# Designing a minibinder against a bacterial DUF4920 domain-containing protein

Target sequence: MKKTMLAILFFVISISYIHAGNGNKYGKEITLKEKTKISSILADPQKYLGKTVLVEGTVVAVCEKRGCWMELASDEKFQKIKIKVKDGEIVFPLEEAGKTALVEGTVYEIKMTKEQAIEAAKHEAEEHGTKFDPASVKGPVTLYQIKGLGAVIK

Starting binder: QQNQGGGSAAQRERRREERMRREQFEEYMRYFRRAIRRVARKYGPNSPQVRSVKKNIRKYIKKDYPEVSDEAIDYLLDMQ

All structures and outcomes here were computed, not measured in an assay.

## The binder's first two helices

The first variant combined p.Arg21Ile and p.Ala35Trp, and its predicted effect on binding was strongly unfavorable. In helix 1, Arg21 had rested on target Phe78, while Ala35 grazed target Leu94 and Ala97. No reliable pose emerged. Tryptophan may have been too bulky, but neither edit was tested alone.

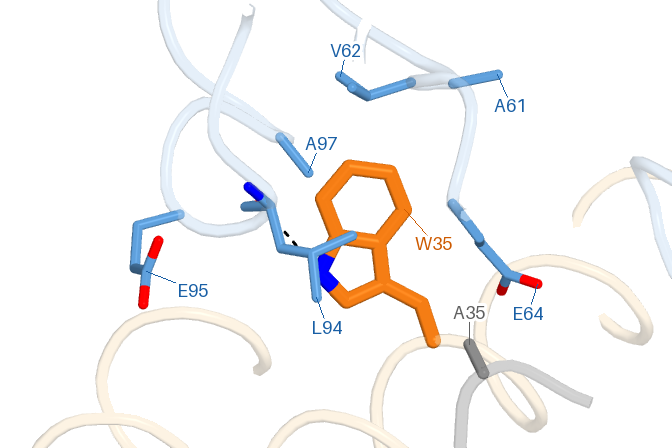
The p.Ala35Trp edit near target Leu94 and Ala97, with the old side chain gray, the new one orange and target residues blue. Each close-up shows one of several predicted models, with close polar atoms joined by dashes; some don't hold up in repeat predictions, and the text doesn't count them.

The edit p.Tyr60Val was a predicted loss for binding. The helix 2 tyrosine had covered target Thr58, Val60 and Ala73. Valine kept Thr58 and picked up Gly98, but was apparently too short to span the original patch.

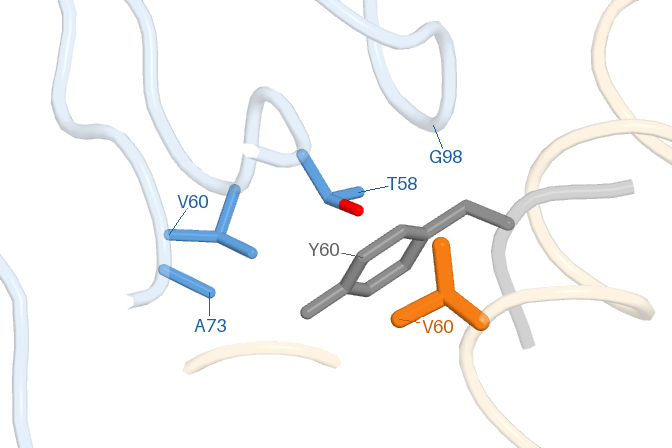
The p.Tyr60Val edit with target Thr58, Val60, Ala73 and Gly98.

The p.Ile57Phe variant was expected to bind far worse. Ile57 had only brushed target Ala97 and Gly98, and phenylalanine gave no dependable pose. Light contact did not seem to mean room for a ring.

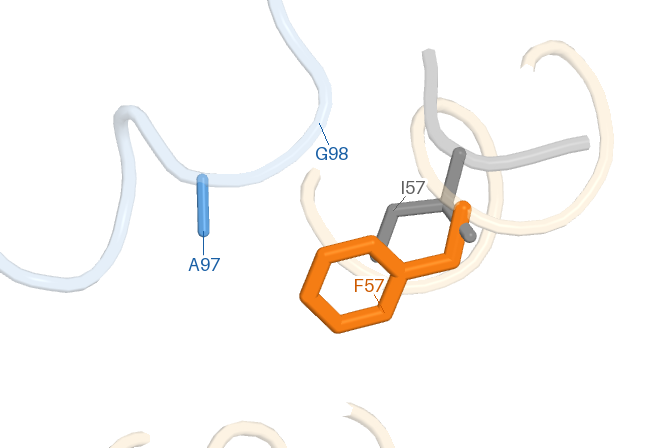
The p.Ile57Phe edit beside target Ala97 and Gly98.

Following p.Asn56Met, predicted affinity fell sharply. Asn56 had lain against target Gly98 and Lys99, and with the longer, nonpolar methionine the binder could not be placed with confidence.

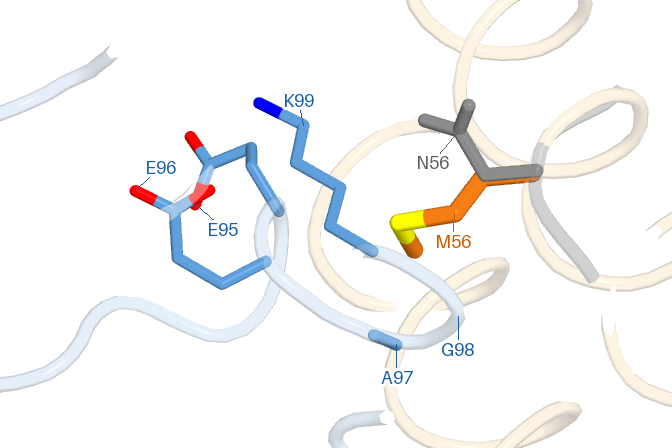
The p.Asn56Met edit, laid onto the earlier design's pose, near target Gly98 and Lys99.

## Target Phe78, Leu94 and Glu95

With p.Arg21Tyr and p.Arg38Tyr together, modelled binding was stronger than for the incumbent, still the starting design, so both were carried forward. Tyr21 packed on target Lys77 and Phe78, removing a positive charge that had sat near that lysine. Tyr38 kept contact with target Leu94 but gave up arginine's salt bridge and backbone hydrogen bond to target Glu64. Relief of repulsion may have helped, though the edits were not separated.

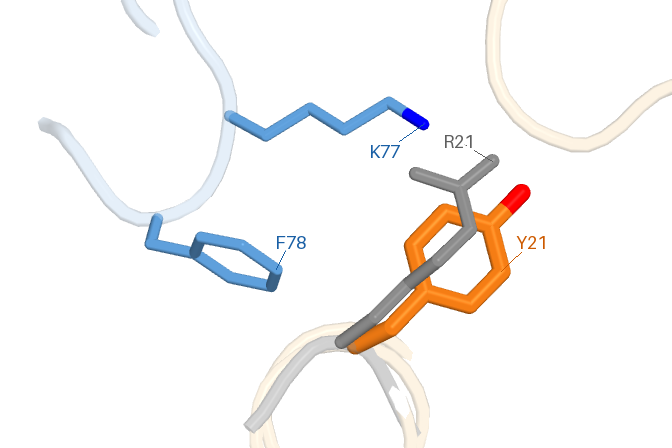
The p.Arg21Tyr edit with target Lys77 and Phe78.

The edit p.Glu17Asp was predicted to be neutral, and the incumbent stayed. Aspartate settled against target Phe78, which glutamate had only skimmed, but binder Gln24 lost its contact with that ring, perhaps an even trade.

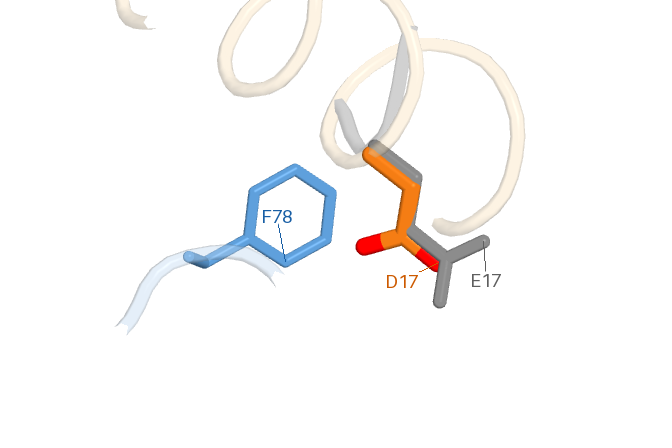
The p.Glu17Asp edit beside target Phe78.

For p.Tyr43Ile, the computed effect was strongly unfavorable. Tyr43 had packed against target Glu95 and hydrogen-bonded to it. Isoleucine has no hydroxyl to offer a carboxylate, which may explain why no convincing pose remained.

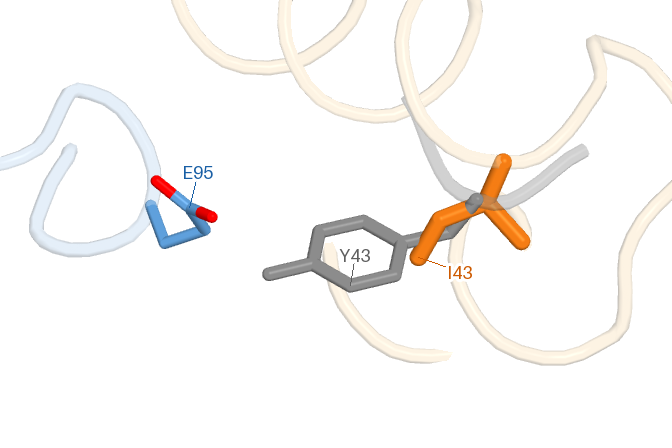
The p.Tyr43Ile edit, laid onto the earlier design's pose, beside target Glu95.

The combination of p.Tyr38Trp, p.Asn56Thr and p.Tyr60Phe was a heavy predicted loss. The old side chains had met target Leu94, Gly98 and Lys99, and Thr58 and Val60, respectively. Without a trustworthy pose, the larger ring, the branched side chain and the missing hydroxyl all remained suspects.

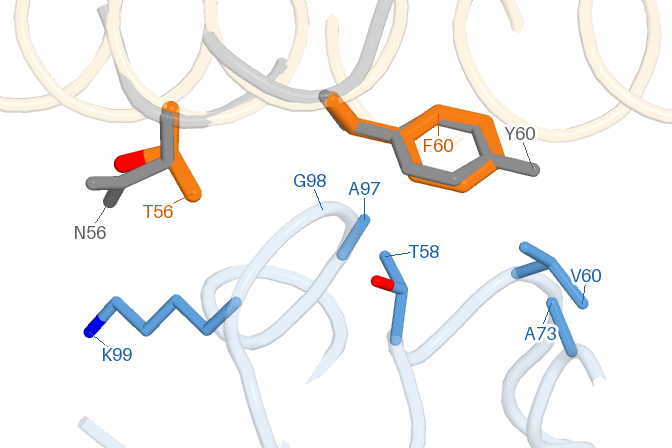
The p.Tyr60Phe and p.Asn56Thr edits near target Thr58, Val60, Gly98 and Lys99.

## Around target Val60 and Lys80

The p.Tyr31Asn variant was expected to bind far better, and it became the incumbent. Tyr31, in helix 1, had spread across target Val60, Ala61, Val62, Leu94 and Ala97. Asparagine kept Ala61 and hydrogen-bonded to the backbone of Val60, in a target strand. Binder Arg41 also gained a salt bridge to target Glu64, while binder Tyr21 left target Lys77. A small amide matched to the backbone apparently outweighed broad aromatic packing.

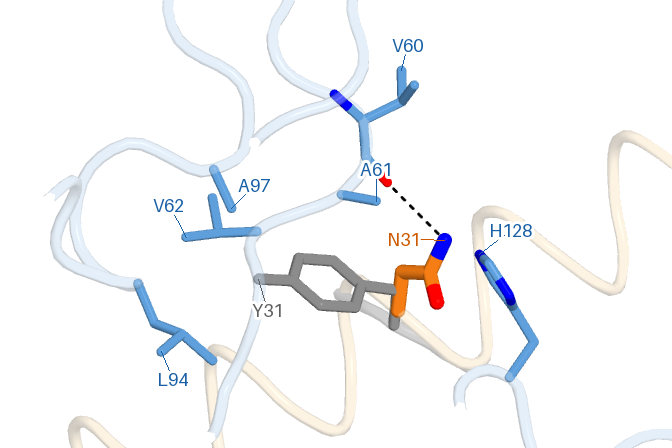
The p.Tyr31Asn edit with target Val60, Ala61, Val62, Leu94 and Ala97.

After p.Gln24His, p.Glu27Val and p.Ala35Ser, predicted affinity decreased. His24 and Ser35 kept their contacts with target Phe78 and Leu94, but Val27 exchanged a salt bridge to target Lys80 for packing on target His128. Binder Asn31 also lost its hydrogen bond. A new backbone hydrogen bond between binder Asp64 and target Lys77 seemingly did not cover these losses.

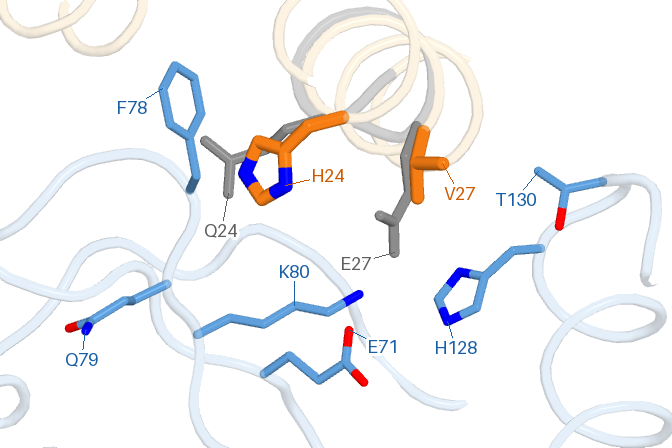
The p.Glu27Val and p.Gln24His edits near target Phe78, Lys80 and His128.

Modelled binding for p.Asp64Asn was level with the incumbent, which was retained. Neither side chain at this helix 2 position held a steady target contact, so the charge probably mattered little.

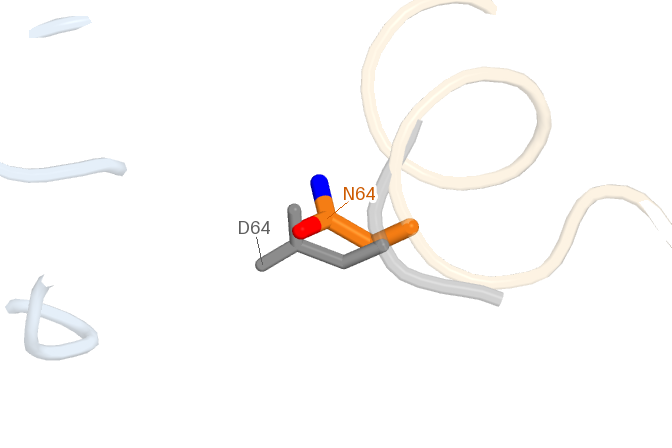
The p.Asp64Asn edit, with no target residue close enough to draw.

Together, p.Glu27Asp, p.Tyr38Phe and p.Lys42Leu were a predicted downgrade. Asp27 still paired with target Lys80, and Phe38 still packed on target Leu94. Leu42, however, could not replace lysine's salt bridge to target Glu95. Binder Arg41 also parted from target Glu64, while binder Arg30 gained packing on target Thr130. The lost charge pairs were a plausible cause.

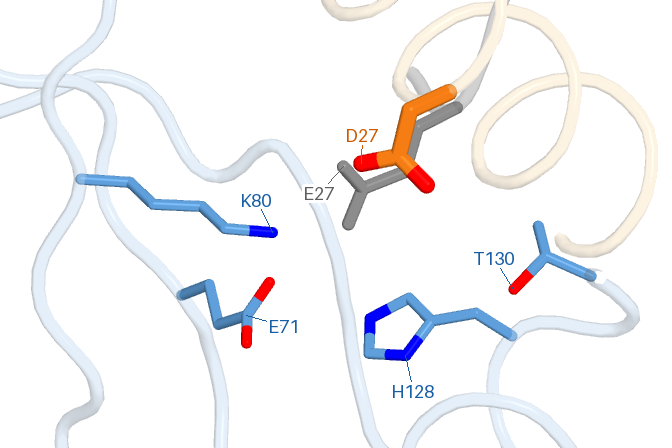
The p.Glu27Asp edit with target Glu71, Lys80, His128 and Thr130.

The computed effect of p.Glu27Gln with p.Tyr43Ile was strongly unfavorable. Gln27 removed a negative charge near target Glu71 but reduced the salt bridge with target Lys80 to a hydrogen bond. Ile43 scarcely reached target Glu95. Since p.Tyr43Ile alone had been very costly in an earlier incumbent, it was the likelier cause.

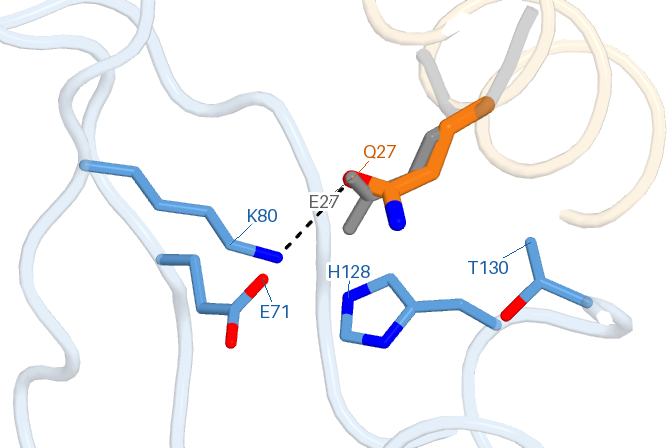
The p.Glu27Gln edit near target Glu71 and Lys80.

The variant carrying p.Tyr21Arg, p.Tyr28Asn and p.Asn31Lys was a large predicted loss. It replaced the ring on target Phe78, the ring on target Val60 and the amide bonded to Val60's backbone. No credible pose resulted, so blame could not be divided.

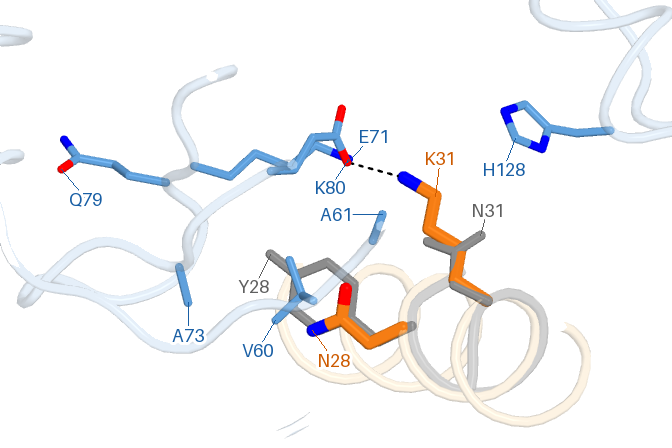
The p.Asn31Lys and p.Tyr28Asn edits near target Val60 and Ala61.

The p.Tyr28Ala variant was expected to bind worse. Alanine hardly reached target Val60, and binder Asn31 lost its hydrogen bond to that residue. The tyrosine therefore seemed both to cover a hydrophobic side chain and to steady the neighboring polar contact.

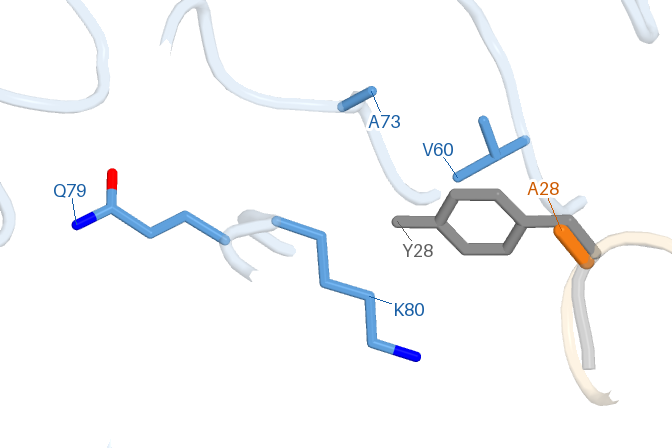
The p.Tyr28Ala edit with target Val60, Ala73, Gln79 and Lys80.

## Target Gly98, Lys99 and the Phe78 loop

When p.Asn56Met was tried in the current incumbent, predicted affinity again dropped steeply. Asparagine's fit against target Gly98 and Lys99 gave way to an uncertain pose. The repeat suggested that methionine was poorly suited to this site in either background.

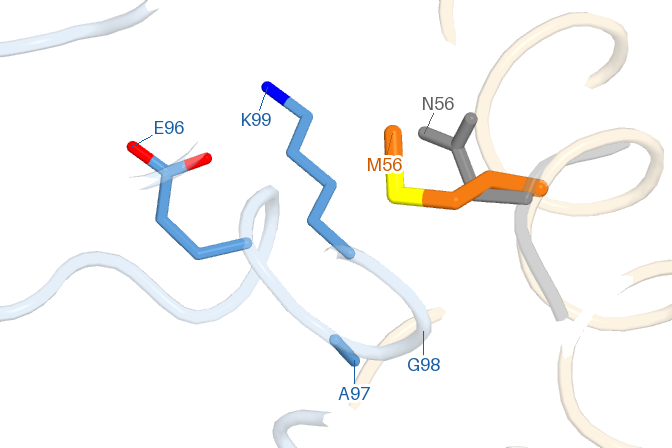
The p.Asn56Met edit, laid onto the earlier design's pose, beside target Ala97, Gly98 and Lys99.

With p.Met20Leu, p.Gln24Phe and p.Leu76Glu, modelled binding was stronger than for the incumbent, and all were kept. Leu20 packed on target Phe78 as methionine had, and Phe24 contacted both Phe78 and target Gln79. Position 76, in helix 3, had no steady target contact before or after. Better hydrophobic enclosure of Phe78 was a reasonable explanation, although no edit was isolated.

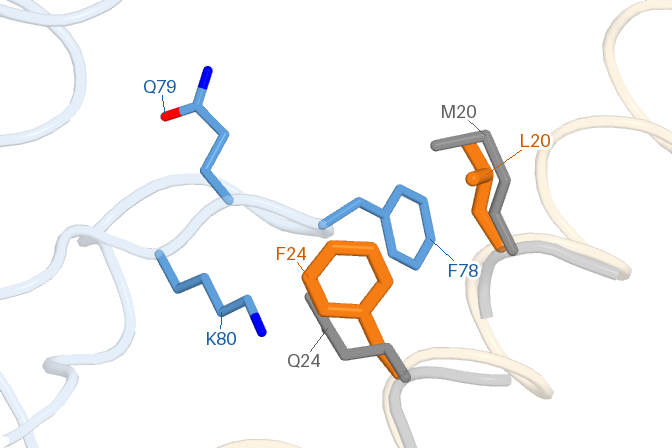
The p.Gln24Phe and p.Met20Leu edits with target Phe78, Gln79 and Lys80.

## The whole interface

The best design carried p.Met20Leu, p.Arg21Tyr, p.Gln24Phe, p.Tyr31Asn, p.Arg38Tyr and p.Leu76Glu. It had a confidently modelled interface and was predicted to bind far better than the start.

Final binder: QQNQGGGSAAQRERRREERLYREFFEEYMRNFRRAIRYVARKYGPNSPQVRSVKKNIRKYIKKDYPEVSDEAIDYELDMQ

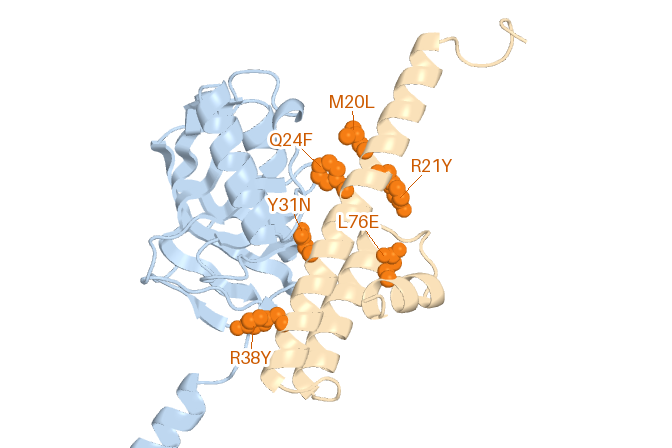
The final complex, with the target pale blue, the binder pale orange and side chains that differ from the start as orange spheres.

The predictions favored hydrophobic and aromatic side chains at binder positions 20, 21 and 24, around target Phe78. At target Val60, they favored a small amide at 31 to bond with the backbone, flanked by Tyr28 and Tyr60, with Phe32 also packing there. Binder Ala35 and Tyr38 covered target Leu94.

Around the target's charges, the predictions favored complementary partners: Tyr43 and Lys42 for Glu95, Arg34 and Arg41 for Glu64, and an acid at 27 for Lys80. Of these, only Tyr43 was tested on its own.

The predictions argued against shrinking binder Tyr28 or Tyr60, replacing Tyr43 with isoleucine, and placing methionine at 56 or phenylalanine at 57, where helix 2 passed close to target Gly98.